# Shaping a minibinder against ferrous iron transporter A

An arginine on a surface helix of ferrous iron transporter A, from Lactobacillaceae, sets a positive charge beside a hydrophobic patch and an exposed strand edge. This site is the target of a 94-residue minibinder.

Target sequence: MKSLAESRQRGQYIILNVLGERSVARRLAEMGMIAGKKVTIISPSQDASGMMIYFQGQRLAISLDIAQRIVVRSVQEKAGKKLRSLSDLPKGESGLVRKMVGDRALRRRLLDMGLTNNTLIKINQVAPLGDPIELVVRGYKLSLRKRDASCILIEEV

Starting binder: GRRSRRFVFPPPRPDDDDDDDDVLVIIGVVRLPNGETRSFDFLVRVRDGEAEIIAPRADLAAAVVRVQLDPDASDVELDASLNADGELVVDVTQ

Folding the sequences together gives this model.
């Protein structure tokens, strides 16, 4: 995993995590920079400079220190070989959606809920019997039946 | 003496903005003498090859106060400019 500071290519990235002191992370979250959101690198860091990014339609100039706190994954990065079912992901863990199995009606419904390729999903809670599973997706909560979650293959992050 | 911290950012104009949206958010981190880390953020307008710090609509002083290099200092100055290479340079001085 790399931070924005280590990301040398222009283009879209998904925020996987925001690190560092609580006060700094809270301020970034107040600006909407939280796990699951996308940022676009316009100009990467060179020679320890800051960076220029787009976020939610605004240009942001972020210092290298800020960029080092934002852990990301490029949307152009190819999936690793280790995919697993979302239903097997433990509470607190996260994964990137890579593939959906199951019939067409199920896949369409999951896509309409916003569970598209490269979507970051975090397991927030799992009910005592293992069903349903509560997810966090782009900052909002979503519940799925375990059977439906099993149709979503993710790459762990 | 005075203390200063300089932040350098890539040129703010990528390619296709001929809108009046030449305002950008500057975000950075400073470390206070007591070891605390604080973030700062403010707005800069870039127009006609020049950069100007603009306060939040209601509160220029609040934007300045967010940047604190030394809790004992009476003044903190913020300066934003474009250098010869078009890079955005922000100086924080107290």
């Amino acid at each position: 995993m790399k931070s924005l500071a280590e990301s040398r290519q222009r283009g879209q990235y998904i925020i996987l995590n925001v690190l560092g002191e609580r006060s700094v992370a809270r301020r970034l979250a107040e600006m909407g920079m939280i796990a699951g959101k996308k940022v676009t690198i316009i100009s990467p860091s060179q020679d320890a400079s800051g960076m220029m990014i787009y976020f939610q339609g605004q240009r942001l100039a972020i210092s290298l220190d800020i960029a080092q706190r934002i852990v990301v994954r490029s949307v152009q990065e190819k999936a690793g070989k280790k995919l697993r079912s979302l239903s097997d992901l433990p509470k607190g863990e996260s994964g990137l959606v890579r593939k959906m199995v199951g019939d067409r009606a199920l896949r369409r419904r999951l896509l309409d809920m916003g569970l598209t390729n490269n979507t970051l999903i975090k397991i927030n809670q799992v009910a005592p019997l293992g069903d349903p599973i509560e997810l966090v997706v782009r900052g909002y909560k979503l519940s799925l039946r375990k059977r439906d979650a099993s149709c979503i293959l993710i790459e762990e992050v | 003496g005075r203390r200063s911290r300089r932040f350098v950012f890539p040129p703010p104009r990528p390619d296709d903005d001929d809108d009046d949206d030449d305002v950008l958010v500057i975000i950075g981190v400073v470390r206070l003498p007591n070891g605390e880390t604080r973030s700062f953020d403010f707005l800069v307008r870039v127009r006609d090859g020049e950069a100007e710090i603009i306060a939040p609509r209601a509160d220029l002083a609040a934007a300045v106060v967010r940047v604190q290099l030394d809790p004992d200092a009476s003044d903190v100055e913020l300066d934003a400019s474009l250098n010869a290479d078009g890079e955005l340079v922000v100086d924080v001085t107290q």

That arginine is target R27, and binder D41 forms a salt bridge with it. The binder's second strand pairs with the target through backbone hydrogen bonds, from V25 to target R59 and A61 and from I27 to target A61 and S63. Binder S39, on the third strand, rests against target V24.

All structures and outcomes here come from computation, and none has been checked by experiment. Mutations are always in the binder, and each trial is built on and compared with the best design so far.

## Trial 1. What does T37V/D41L do to the starting design?

Result: Predicted binding is greatly reduced, and the starting design stays.

Before the change, T37 only grazes target E21 and R69, while D41 pairs with target R27 and lies against M31. The variant cannot be placed with confidence. Leucine cannot balance an arginine's charge, so losing the salt bridge is a plausible cause.

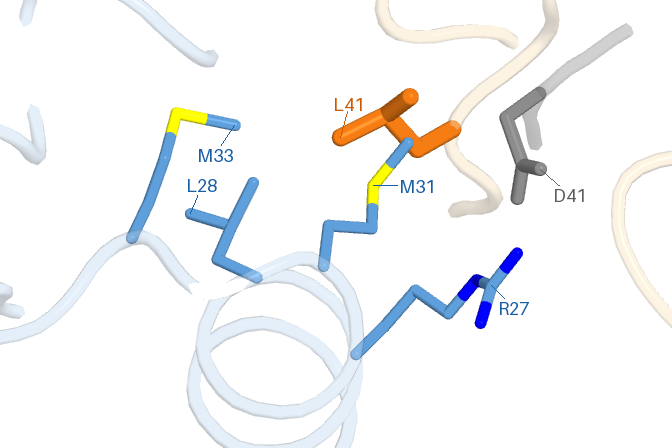
D41L, laid onto the earlier pose, near target R27, L28, M31 and M33, with the old side chain gray, the new one orange and target residues blue. The close-ups each come from a single predicted structure, whose polar contacts are dashed; some don't hold up in repeat predictions, and the text doesn't count them.

## Trial 2. How does T37V/L69A fare?

Result: Predicted binding is improved, and both mutations are carried forward.

Valine replaces threonine's hydroxyl with a methyl group and now packs against target E21, while binder V29 gains contact with target V24. Loop position 69 has no lasting contact in either form. Closer packing may explain the gain, and T37V's presence here points to D41L as the problem in trial 1.

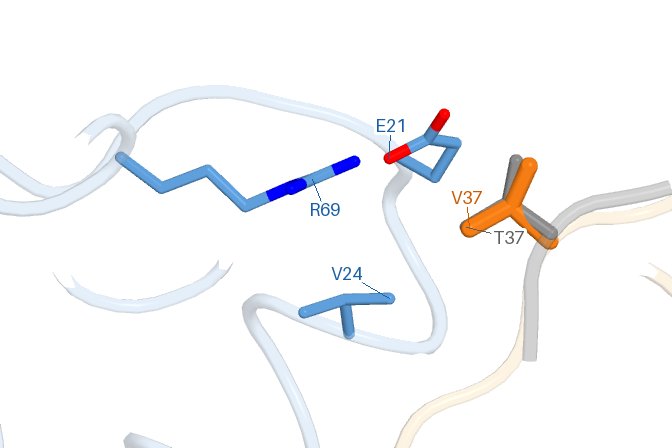
T37V beside target E21, V24 and R69.

## Trial 3. What happens with V25L/I27P?

Result: The pair is expected to hurt badly and is dropped.

Both positions hydrogen-bond to the target strand, and I27 also nestles among target M31, L60, I62 and I66. No reliable pose emerges for the variant. Proline lacks a backbone NH and fits strands poorly, making it the likelier culprit, although V25L is not tested alone.

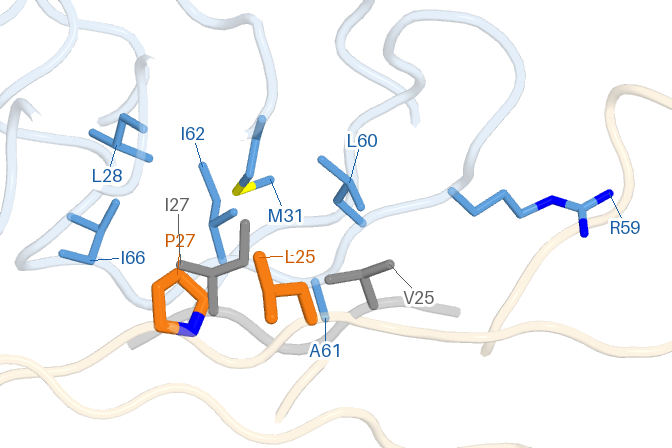
V25L and I27P with target M31, R59, L60, A61, I62 and I66.

## Trial 4. What is the effect of L24F/I26E/V29I?

Result: This combination is computed to be unfavorable and is not kept.

The pose shifts. I29 takes up backbone bonds to target A61 and S63, previously the partners of binder I27, which suggests that the strand has slipped. E26 also bonds to target A61, but F24 only brushes target R59. Binder R31 gains a salt bridge to target E21, while those from binder R5 to target D65 and binder D22 to target R59 disappear.

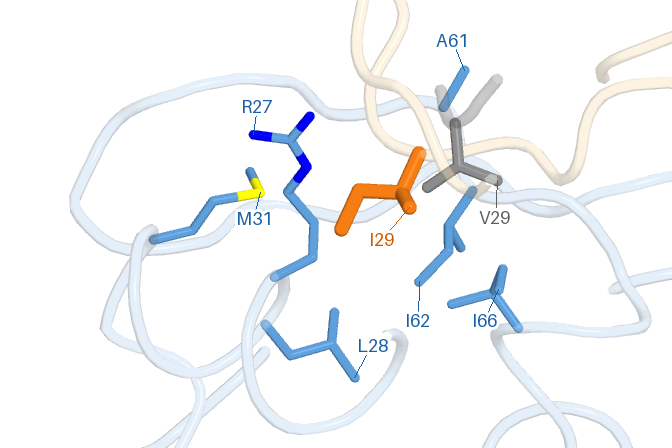
V29I near target M31, A61, I62 and I66, with the old binder laid onto the new pose.

## Trial 5. Where does R5Q/V8A/F9I lead?

Result: Predicted binding falls sharply, so the mutations are discarded.

On the first strand, Q5 gives up the salt bridge to target D65, and A8 loses the backbone bond to target G50. F9 lies across target G50, A61, I62 and S63, whereas the smaller I9 just reaches target M52. In the shifted pose, binder R6 bonds to target G50, and binder P10 loses its packing. The first strand seems to have been unseated.

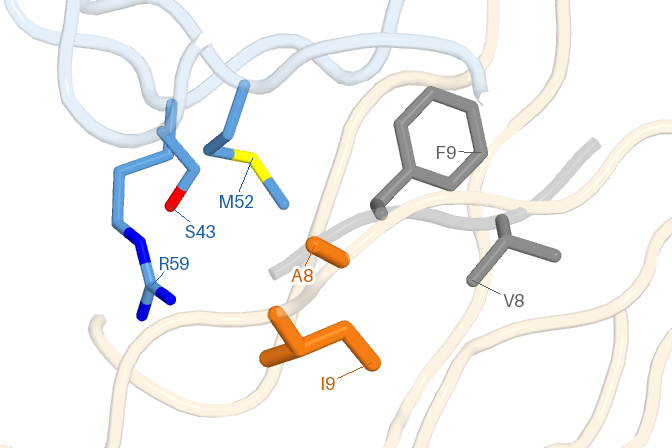
V8A and F9I near target S43, M52 and R59, with the old binder laid onto the new pose.

## Trial 6. What follows from V25I/R38Y?

Result: The computed effect is strongly unfavorable, and neither mutation stays.

I25 packs on target L60 and keeps its backbone bond to A61, but loses the one to R59. On the third strand, Y38 does not reproduce arginine's hydrogen bond to target S23. Either loss could outweigh the added packing.

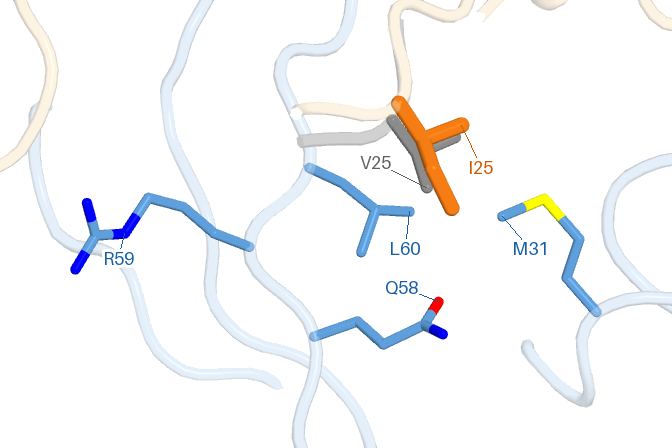
V25I among target M31, Q58, R59 and L60.

## Trial 7. How does R5N/V37L compare?

Result: Predicted binding is essentially unchanged, and the trial 2 design stays.

L37 packs on target E21 as valine does, though binder V29 loses touch with target V24. N5 forfeits the salt bridge to target D65. That bridge therefore appears dispensable, which shifts suspicion in trial 5 toward V8A and F9I.

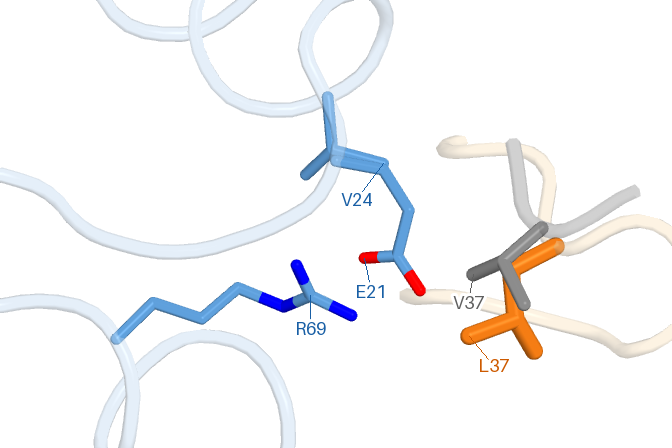
V37L beside target E21, V24 and R69.

## Trial 8. What does L24A/I26L/D41L bring?

Result: These mutations are expected to hurt severely and are left behind.

The variant has no dependable pose. Alanine removes most of the side chain that lies against target R59, and D41L again removes the partner of target R27. I26 has only slight contact with target A61 to lose. The trial cannot apportion blame, but it echoes trial 1.

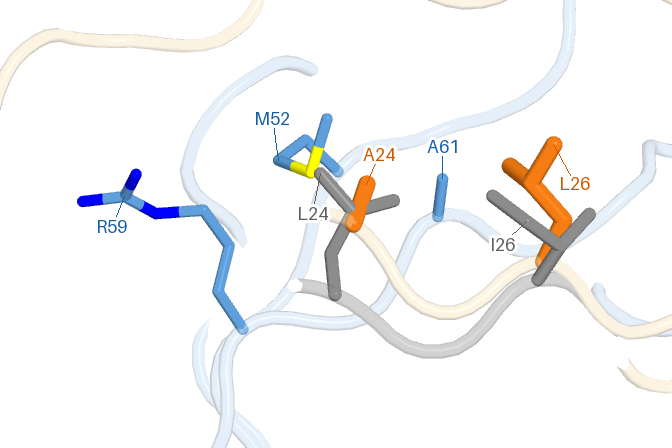
L24A and I26L near target M52, R59 and A61.

## Trial 9. What comes of R5K/R13H?

Result: The pair is computed to be about neutral and is not adopted.

Lysine keeps the positive charge and the salt bridge to target D65. Loop residue 13 skims target R59 as either arginine or histidine. Similar contacts fit the similar outcome.

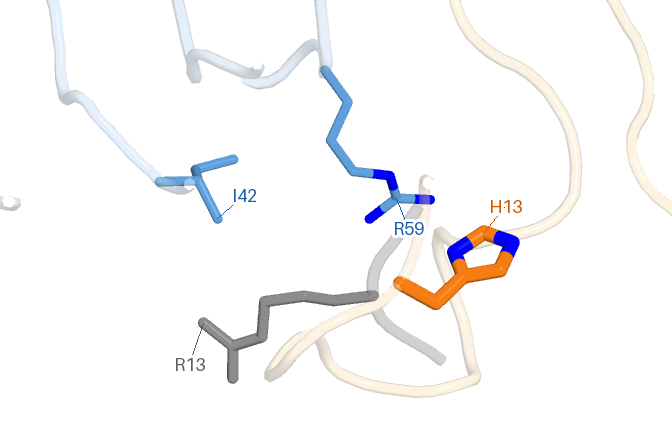
R13H near target I42 and R59.

## Trial 10. What is the outcome of I26V/P33S/A63L?

Result: The trio is expected to help and joins the best design so far.

V26 touches target A61 as lightly as isoleucine does, and loop position 33 still has no stable contact. L63, also in a loop, newly grazes target R27. These small differences do not explain the gain.

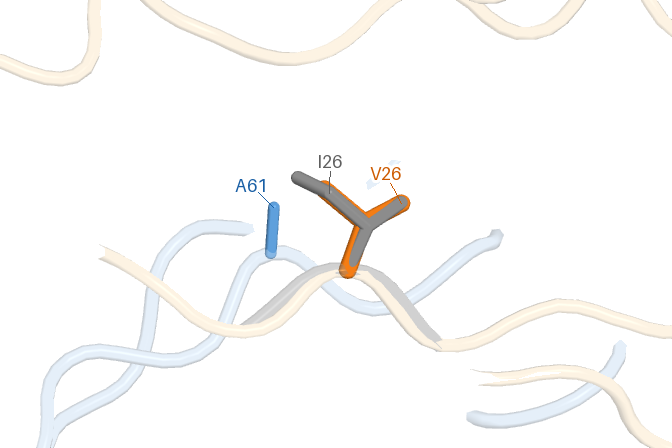
I26V next to target A61.

## Trial 11. How does the design respond to L24D/S39T?

Result: Predicted binding is heavily reduced, and the trial 10 design stays.

L24 lies against target M52 and R59, and S39 against target V24. The variant's placement is too uncertain to read contacts from. Aspartate might seem a match for the arginine, but it sacrifices a hydrophobic surface. Threonine's extra methyl could also crowd target V24.

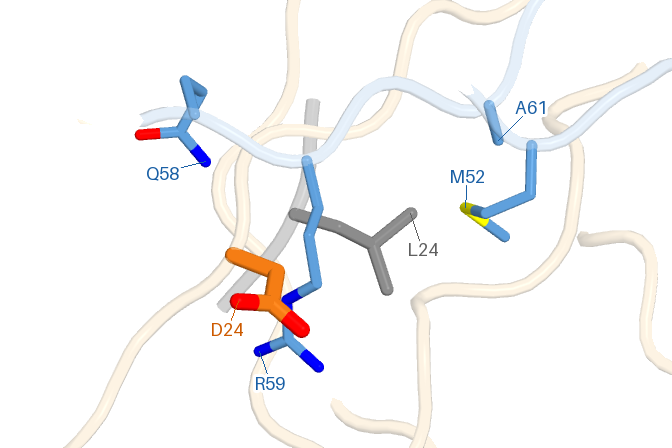
L24D, laid onto the earlier pose, near target M52, Q58, R59 and A61.

## Trial 12. What does D41E/R66K do?

Result: Predicted binding holds about level, so neither mutation is taken up.

E41 preserves the salt bridge to target R27 and packs on R27 and M31. K66 no longer holds a like charge close to target R27, and binder L63 gains contact with target M31. However, binder V29 and S39 lose their packing on target V24. Either acid seems workable at position 41.

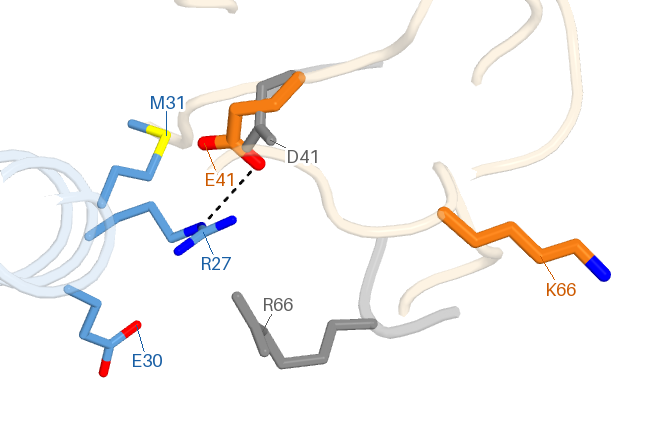
D41E and R66K with target R27, E30 and M31.

## Trial 13. How does S39N/L63V fare?

Result: The pair is computed to be highly unfavorable and is set aside.

N39 still meets target V24, but the shorter V63 no longer reaches target R27. Packing also lapses between binder V25 and target Q58, binder V29 and target V24, and binder V37 and target E21. The interface appears to loosen broadly, and either mutation could be responsible.

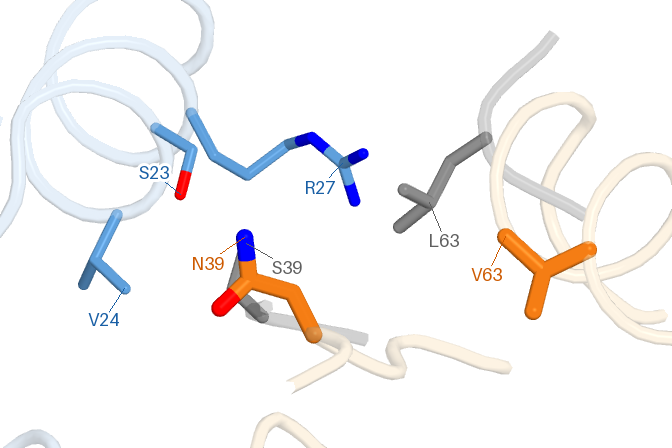
S39N and L63V near target S23, V24 and R27.

## Trial 14. What happens with S39F/L60N/R66T?

Result: Predicted binding is reduced, and the set is not retained.

F39 spreads across target V24, R27, L28 and I66, while binder N60 and T66 make no lasting contact. Binder V26 gains packing on target A61, but V25 loses target Q58 and I27 loses target L60. The ring may gain its contacts at the second strand's expense.

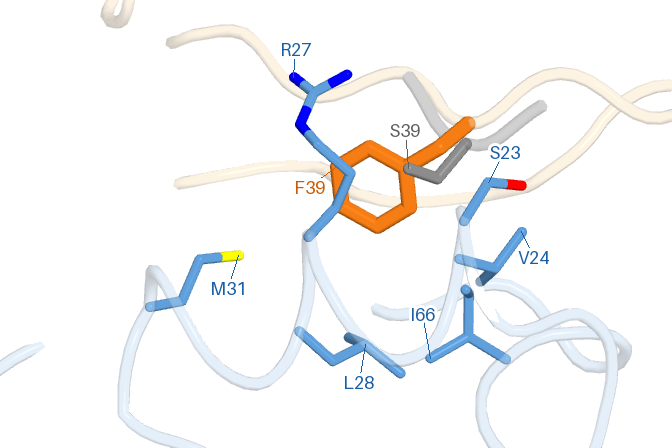
S39F among target V24, R27, L28, M31 and I66.

## Trial 15. What is the effect of F7L/V64P?

Result: The change is computed to be favorable, and both mutations are carried forward.

V64 has no regular target contact, whereas P64 packs on target M31 and makes a backbone hydrogen bond to R27. Binder I27 adds contact with target L28, and L7 touches target S63 less than phenylalanine does. Proline may hold its loop in a useful shape, though its share is not isolated.

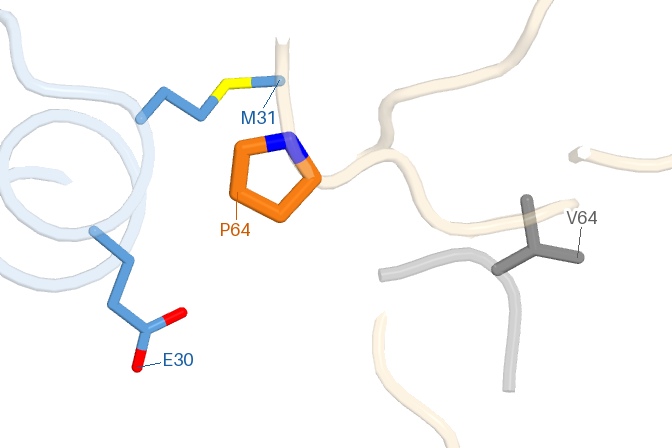
V64P near target E30 and M31, with the old binder laid onto the new pose.

## Trial 16. Where does L7M/D41P lead?

Result: A large loss of binding is predicted, and the trial 15 design stays.

M7 brushes target S63 much as leucine does. P41 loses both the salt bridge to target R27 and the packing on M31. Backbone bonds from binder V23 to target Q58 and V25 to target R59 also vanish. Removing the acid and putting proline into a strand probably both contribute.

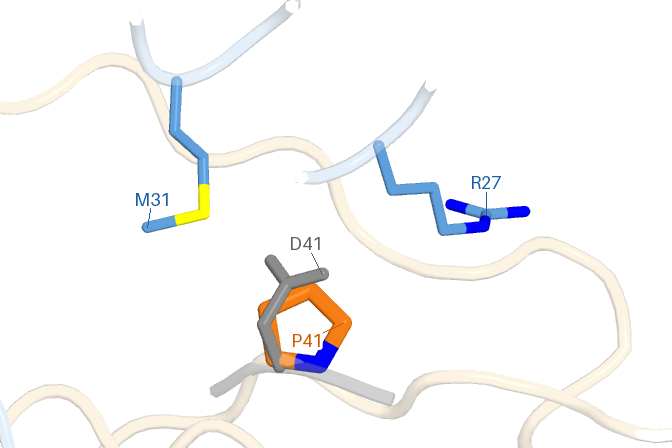
D41P with target R27 and M31.

## Trial 17. What follows from P11L/P64A/R66T?

Result: These mutations are expected to hurt and are dropped.

L11 packs more fully on target M52, but A64 gives up proline's bond to target R27 and its contact with M31. T66 removes a like charge near target R27, along with arginine's packing there. Binder V23 and V25 also lose hold of target Q58. The pattern fits a useful role for P64 without proving it.

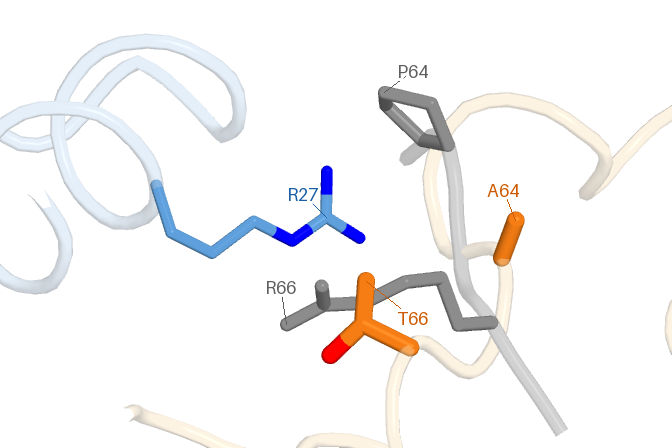
P64A and R66T near target R27, with the old binder laid onto the new pose.

## Trial 18. How does P10L/V37E compare?

Result: Predicted binding is reduced, and neither mutation is kept.

P10 sits against target S43, G50 and M51, whereas L10 meets target Q46 instead. E37 gains a salt bridge to target R69 but stops packing on E21, whose negative charge may repel it. Binder I27 and V29 lose contact with target L28 and V24, respectively. The new bridge apparently cannot offset the lost packing.

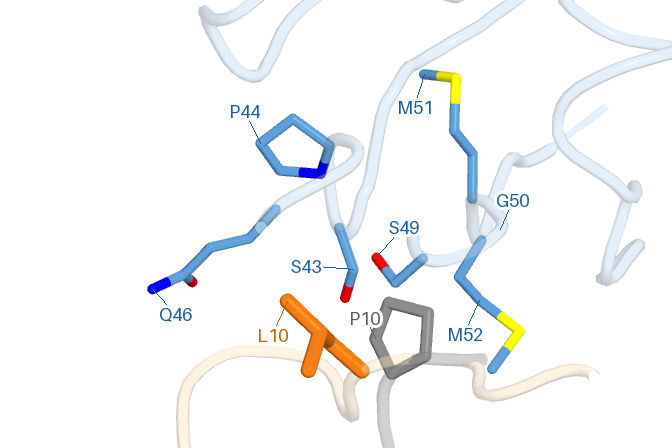
P10L near target S43, Q46, G50 and M51.

## The final design

The overall best comes from trial 15 and carries F7L/I26V/P33S/T37V/A63L/V64P/L69A. Its predicted binding is greatly improved over the start, and its interface is modelled with confidence.

Final binder: GRRSRRLVFPPPRPDDDDDDDDVLVVIGVVRLSNGEVRSFDFLVRVRDGEAEIIAPRADLAALPVRVQADPDASDVELDASLNADGELVVDVTQ

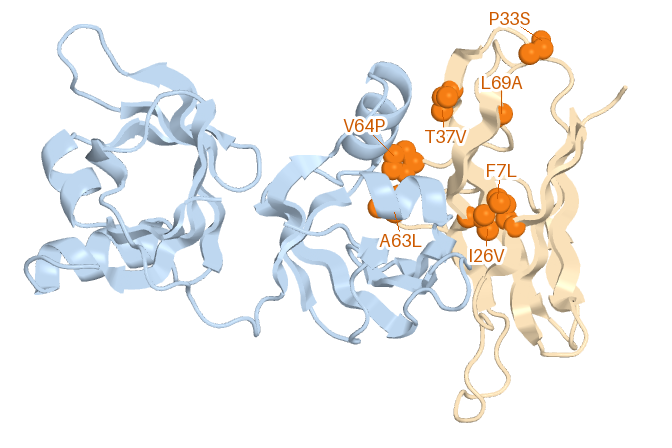
The whole final complex, with the target pale blue, the binder pale orange and side chains that differ from the start as orange spheres.

## What this target wants

The predictions favor a binder strand paired with target R59, A61 and S63. Binder V25 and I27 supply the backbone bonds, with I27 filling the hydrophobic patch of target L28, M31, L60, I62 and I66. Flanking them, binder L24 covers target M52 and R59, and V29 meets target V24, D65 and I66. Binder V8, F9 and P10 seat the first strand and its loop around target G50.

Target R27 is best met by aspartate or glutamate at binder position 41. The favored designs also have a small serine at 39 and valine or leucine at 37. In the final loop arrangement, binder L63 packs on target F55, Q58 and L60, while P64 engages target R27 and M31. Binder position 5 appears more forgiving.

The predictions argue against proline in the contacting strands, losing the acid at 41, enlarging residue 39, or trading hydrophobic packing for charge at 24 or 37. Because every trial combines mutations, these single-position preferences remain inferences.